The target is a PqqD family protein from the Terrabacteria group.

Target sequence: MIASKTVYKFANNILKRFETGYDSGTYYLYNVTDDVLWAGNYSCKLLLDLLDGEKNTGELKEEFKNILQIDDINAINHSVDVILQELIQKGMIVEV

Starting binder sequence: SKQQRQRARAVLAVLRLEGAVNAAAAAKSQKEKKRILKRAKKVLNKARKVLEENNASQFDYLVDGLERLKDEIKAQ

Structure prediction before any mutation:
């Protein structure tokens, strides 16, 4: 579980690319330094477009909930925590 | 799926190339830039093979991206 006050930003040397072809698309992050690729769906792109290095995790979750227009706050919080933990583990985002 | 895996391999190859090209652009000396460009040319050759092996010509954006990066290597 990630603390609500923690602020994340993308690490240095992260390339971002949204590829379409079918479905709603695939969002790729590539860590040039570590040579690591991560892939997420369109919802992941919507979430990660909100990262500005100033919003804390609580604010991020609230904005993400509003964009998705989903009332299930527990599902949103869990999904965001899972995604952020994956990106931390792969060196894609860092704590400010 | 098989097509999703082929696409991911092709995307990774192009992103690896983009990283190498960006590193050459950021080099602080001509000596270092030449060294990085030599590696970028090797990455380009591998990326071209990866795109062919994964039927990536069906993804026009990836082919165009590869050609743009090739041109950037020549321009540097």

Every structure and binding outcome here comes from prediction, and none has been measured.

The starting binder is the first template, and its R7, in helix 1, rests against the target's loop residue Y22. Would R7A be a predicted gain or loss for binding?

Neither one, so the template stays. Alanine still reaches Y22, which suggests that the long, charged side chain adds little in this particular pose.

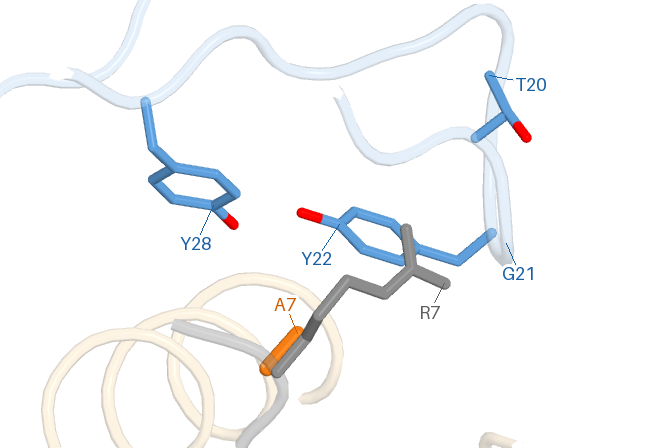
R7A beside target T20, G21, Y22 and Y28, with the old side chain in gray, the new one in orange and target residues in blue. In every panel, a dashed line is a polar contact in that particular model; the text follows the consensus of the predictions, so the two can differ.

The binder's L15, in helix 1, sits against the target's own L15 and Y30. Should I expect L15R to boost binding?

No, expect a steep decline. The mutant has no reliably modelled binding pose. Arginine probably fails because it pushes a charge into a hydrophobic patch on the target's strands.

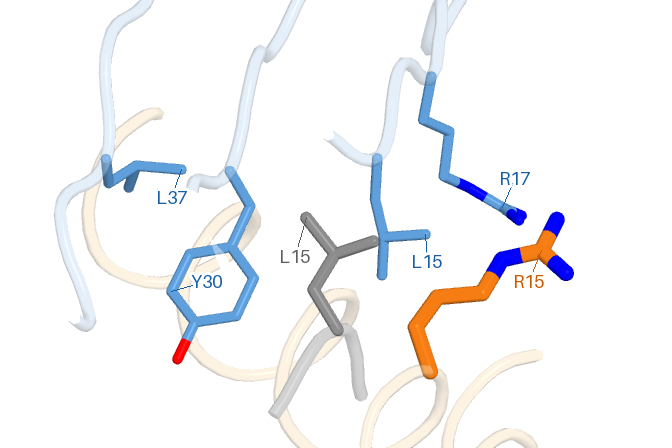
Binder edit L15R with target L15, R17, Y30 and L37.

Next along the helix, binder R16 lies against target Y30 and forms a salt bridge with target D35. Is R16E a neutral change for predicted binding?

No, it is highly detrimental, and no trustworthy complex emerges. Reversing the charge rules out the salt bridge and would set one acid beside another, a likely source of repulsion.

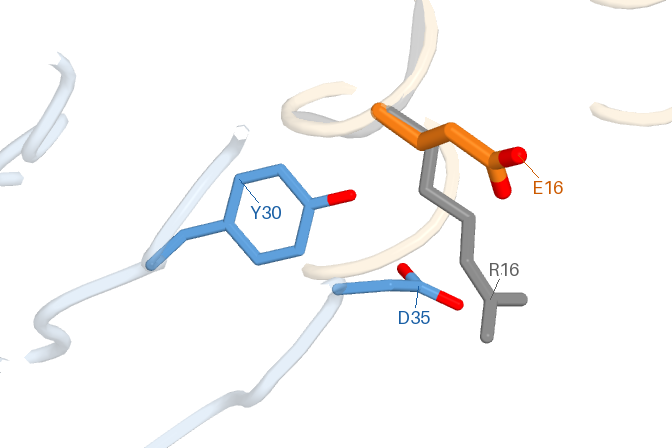
R16E, laid onto the template's pose, with target Y30 and D35.

Binder N22, in helix 1, only grazes target L15. Would the N22V mutant be expected to bind more weakly than the template, or more strongly?

Probably neither, and the edit is not kept. Valine makes no consistent contact, and binder F59 replaces Y61 against target E19. Position 22 appears too peripheral for this swap to matter.

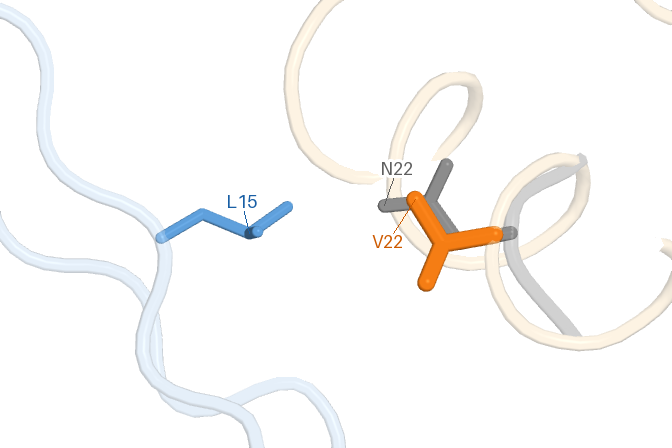
N22V near target L15.

Binder E18, in helix 1, touches target L15 and pairs with the charge of target R17. Frankly, is E18M bad news for predicted binding?

Yes, binding suffers. Methionine keeps the L15 contact but cannot form the salt bridge. That may contribute, but binder Y61 also leaves target E19 as F59 moves in, so the cause is uncertain.

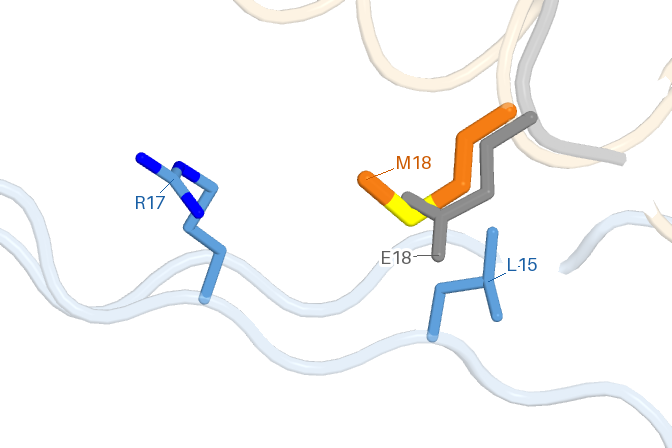
E18M with target L15 and R17.

What does R16M do to modelled binding strength, given that this binder arginine meets both Y30 and D35 on the target?

Strength falls sharply, and the binder cannot be placed with confidence. Methionine is long and flexible like arginine but uncharged, so shape alone seems insufficient next to D35.

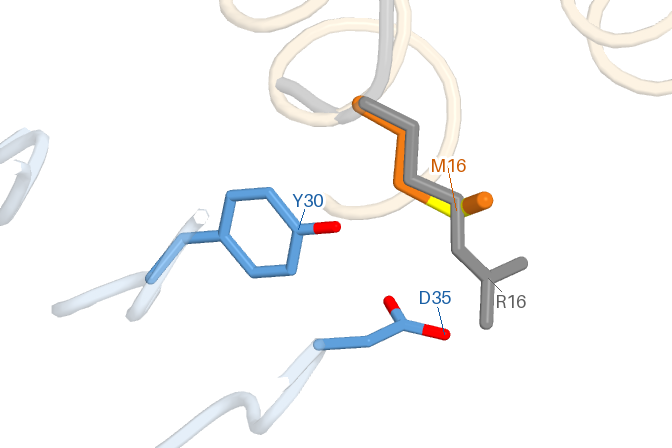
R16M with target Y30 and D35.

Would R16Y, which puts an aromatic ring in the binder where arginine meets target Y30 and D35, be a predicted gain or loss?

A large loss, again without a dependable pose. Tyrosine could in principle stack with Y30 or donate a hydrogen bond, but it offers D35 no positive charge, which is plausibly what this site needs.

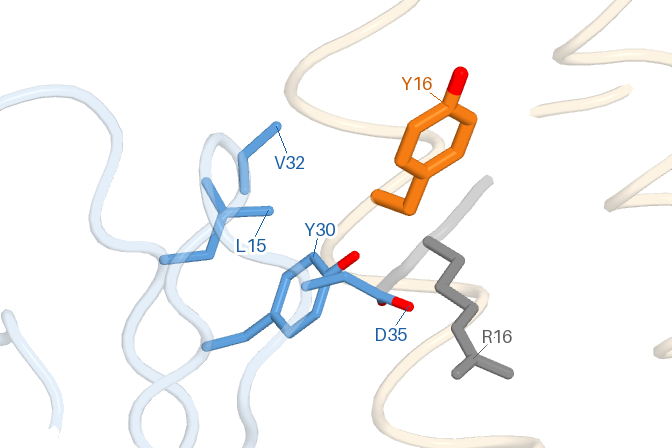
R16Y, laid onto the template's pose, with target L15, Y30, V32 and D35.

Binder G65, in helix 3, has no lasting contact with the target. Should I expect G65E to boost binding?

Yes, a large boost is likely, and this mutant becomes the template. The glutamate lies along target R17 and forms a salt bridge with it, while binder R7 gains a hydrogen bond to target T26. An acid suits this basic spot, and replacing flexible glycine may also steady the helix.

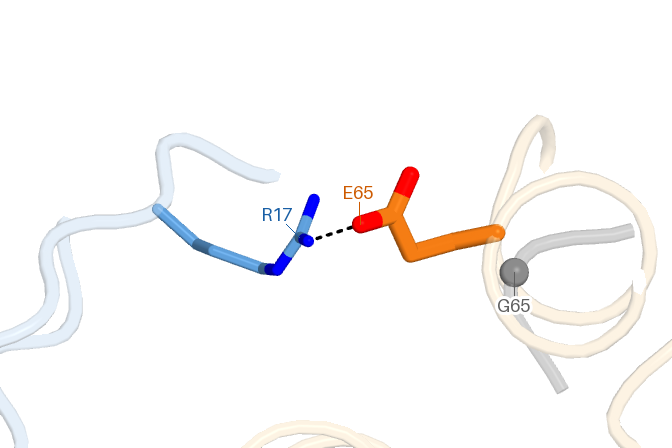
G65E with target R17.

The binder's new E65 both touches target R17 and pairs with its charge. Is E65Q neutral as far as predicted binding goes?

No, it is detrimental, so glutamate stays. Glutamine still touches R17, but a hydrogen bond replaces the salt bridge, and binder R7 loses its bond to target T26. Since the two side chains are nearly the same size, the charge probably supplies part of glutamate's advantage.

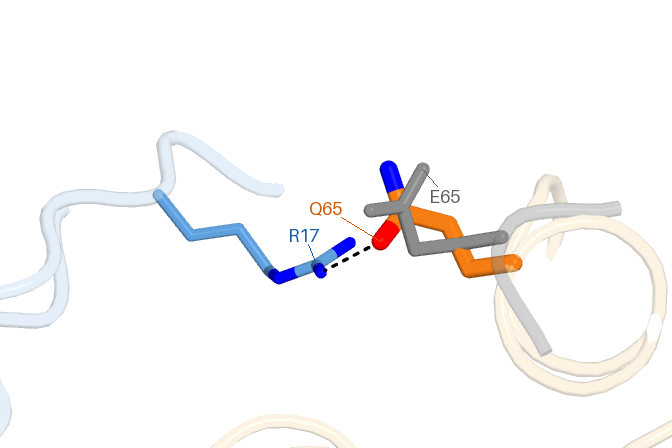
E65Q with target R17.

Binder G19, in helix 1, just brushes target L15 and V32. Would the G19A mutant be expected to bind more weakly or more strongly than the template?

More strongly, most likely, and it becomes the template. The added methyl group settles against V32, in a target loop. A small hydrophobic contact and alanine's preference for helices could both help, even though the salt bridge from binder E65 drops out of this model.

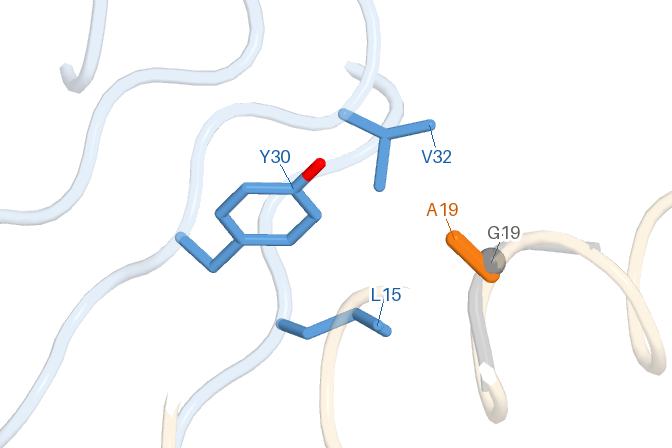
G19A with target L15, Y30 and V32.

In this template, binder R16 still lies on target Y30 and pairs with D35. Honestly, is R16Y bad news for predicted binding here?

Yes, binding suffers badly, and no convincing pose is found. G65E and G19A evidently do not make up for removing this arginine.

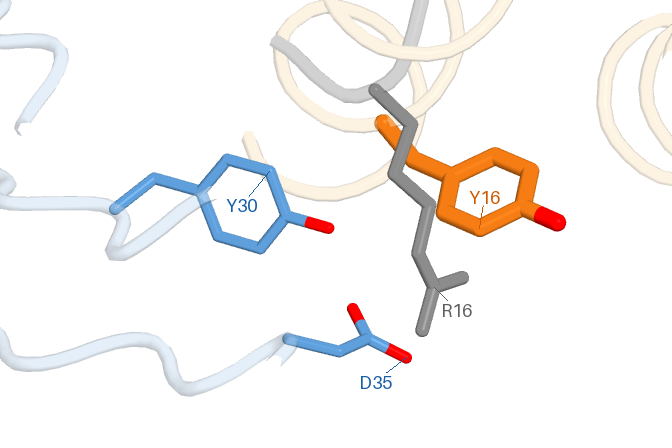
R16Y in the updated template, with target Y30 and D35.

Binder L62, in helix 3, makes only glancing contact with target R17 and E19. How does L62F affect computed binding strength?

It decreases, and leucine stays. Phenylalanine finds no steady partner. Binder Y61 and E65 gain contacts, but R7 loses its salt bridge to target D23 and its hydrogen bonds to T26 and Y28. The bulkier ring may shift the binder enough to disturb that polar network.

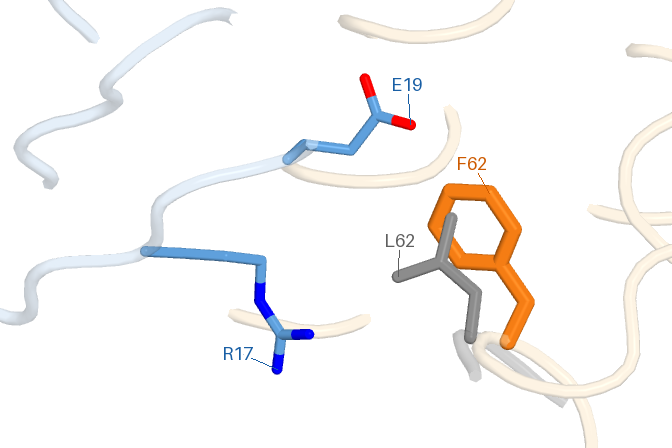
L62F with target R17 and E19.

Binder V11, in helix 1, nestles against E19 and Y28 on the target's strands. Would V11I be a predicted gain or loss?

A large loss. Isoleucine keeps Y28 but loses E19, binder R7 gives up its hydrogen bonds to target T26 and Y28, and binder Q3 leaves target Y22. New salt bridges to target R17 do not compensate. The site seems too tight for even one extra carbon.

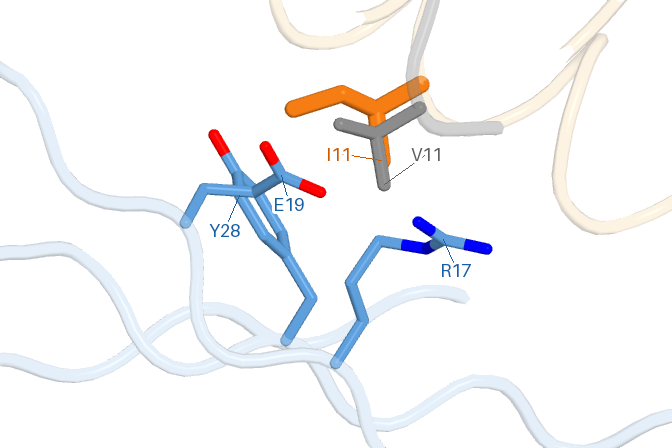
V11I with target R17, E19 and Y28.

Binder D60, in helix 3, skims target R17, E19, T20 and G21. Should I expect D60N to boost binding?

No, expect no real change, and the template stays. Asparagine has no persistent contact, so charge at this fringe position seems unimportant. Binder E18 and E65 both regain salt bridges to target R17 without an evident benefit.

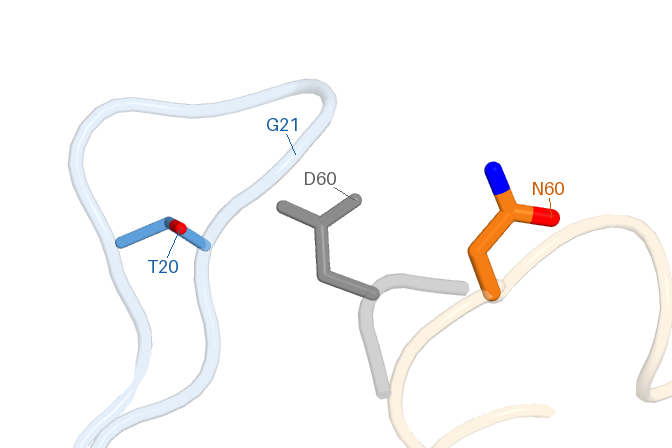
D60N with target T20 and G21.

Binder R9, in helix 1, has no regular contact with the target. Is R9F a neutral change for predicted binding?

No, it is beneficial, and this mutant becomes the template. Phenylalanine makes no regular contact either. Elsewhere, binder Y61 now touches and hydrogen-bonds to target E19, and binder E18 leaves target L15 and pairs with R17. The effect is presumably indirect, and the contacts do not show how it arises.

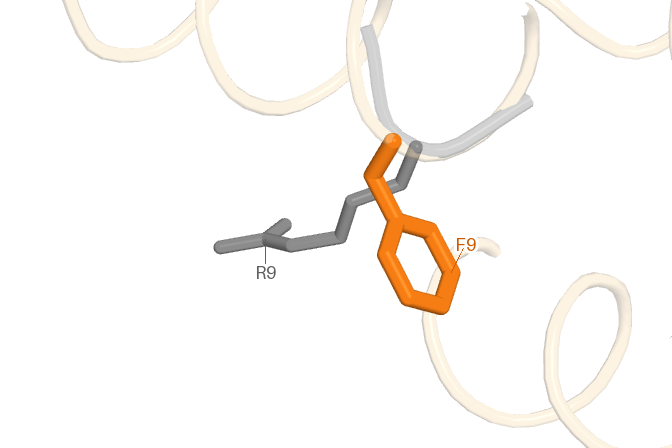
R9F, with no target residue close enough to be drawn.

Binder R7 now touches target E19 and Y22, forms a salt bridge with D23, and hydrogen-bonds to T26, Y28 and the backbone of T20. Would the R7D mutant be expected to bind more weakly or more strongly?

Much more weakly, most likely. Aspartate makes only a hydrogen bond to Y22. It is probably too short for the network, and its charge is ill suited to E19 and D23. Alanine was tolerated earlier, but that edit added no negative charge and came before the network had formed.

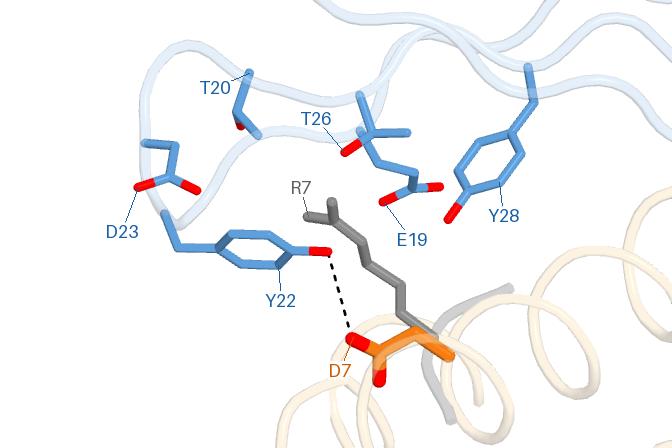
R7D with target E19, T20, Y22, D23, T26 and Y28.

Binder E18's contact in this template is its salt bridge to target R17. Frankly, is E18L bad news for predicted binding?

No, it is neutral news, and glutamate stays. Leucine trades the salt bridge for contact with target L15. Methionine fared worse with a similar contact, but in a template without E65, which may now satisfy R17 well enough.

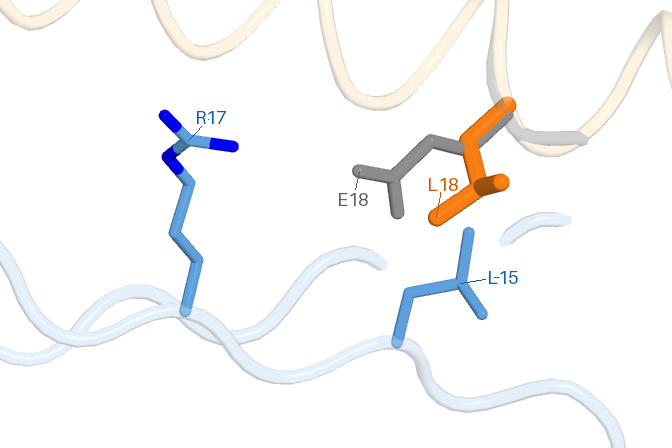
E18L with target L15 and R17.

What is the impact on computed binding strength of E18P, at the same binder position that pairs with target R17?

Strength drops steeply, with no credible pose. Because leucine is tolerated, the missing charge is an unlikely explanation. Proline lacks the backbone hydrogen that a helix needs, and probably distorts helix 1 beside L15 and R16.

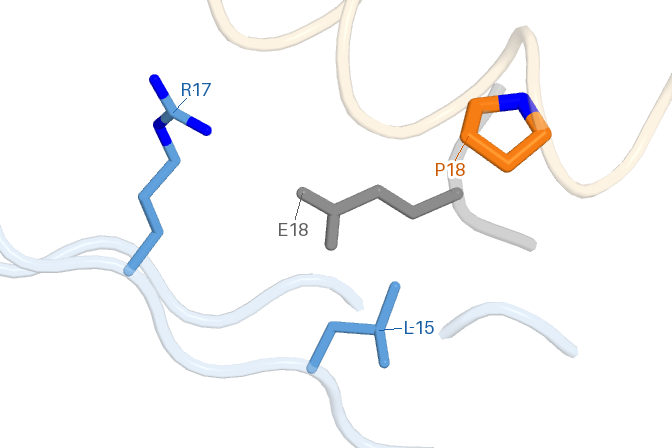
E18P with target L15 and R17.

Which design comes out best overall?

The one carrying G65E, G19A and R9F. It has a confidently modelled interface and is predicted to bind far better than the starting binder.

Final binder sequence: SKQQRQRAFAVLAVLRLEAAVNAAAAAKSQKEKKRILKRAKKVLNKARKVLEENNASQFDYLVDELERLKDEIKAQ

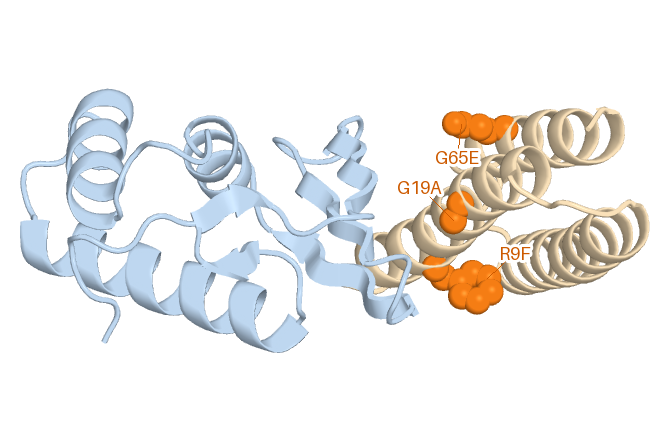
The whole final complex, with the target in pale blue, the binder in pale orange and the side chains that differ from the start as orange spheres.

What does this target want from a binder?

The predictions favor a helix laid across the target's strands, with a closely fitted hydrophobic center. Binder V11 meets target E19 and Y28, L12 meets Y30 and L37, and L15 meets the target's L15 and Y30. Alanine at binder position 19 extends this patch to target V32.

Around that center, they favor complementary charges: arginine at binder position 16 for target D35, arginine at 7 for target D23 and its polar neighbors, and glutamate at 65 for target R17. Binder Y61 adds a hydrogen bond to target E19, and position 18 accepts glutamate or leucine in the improved design. Phenylalanine at 9 is favored for unclear reasons, while the swaps at 22 and 60 make little difference.

The changes to avoid in the binder, on these predictions, are extra bulk at 11 or 62, a positive charge at 15, an acid at 7, loss of the charge at 16 or 65, and proline within helix 1.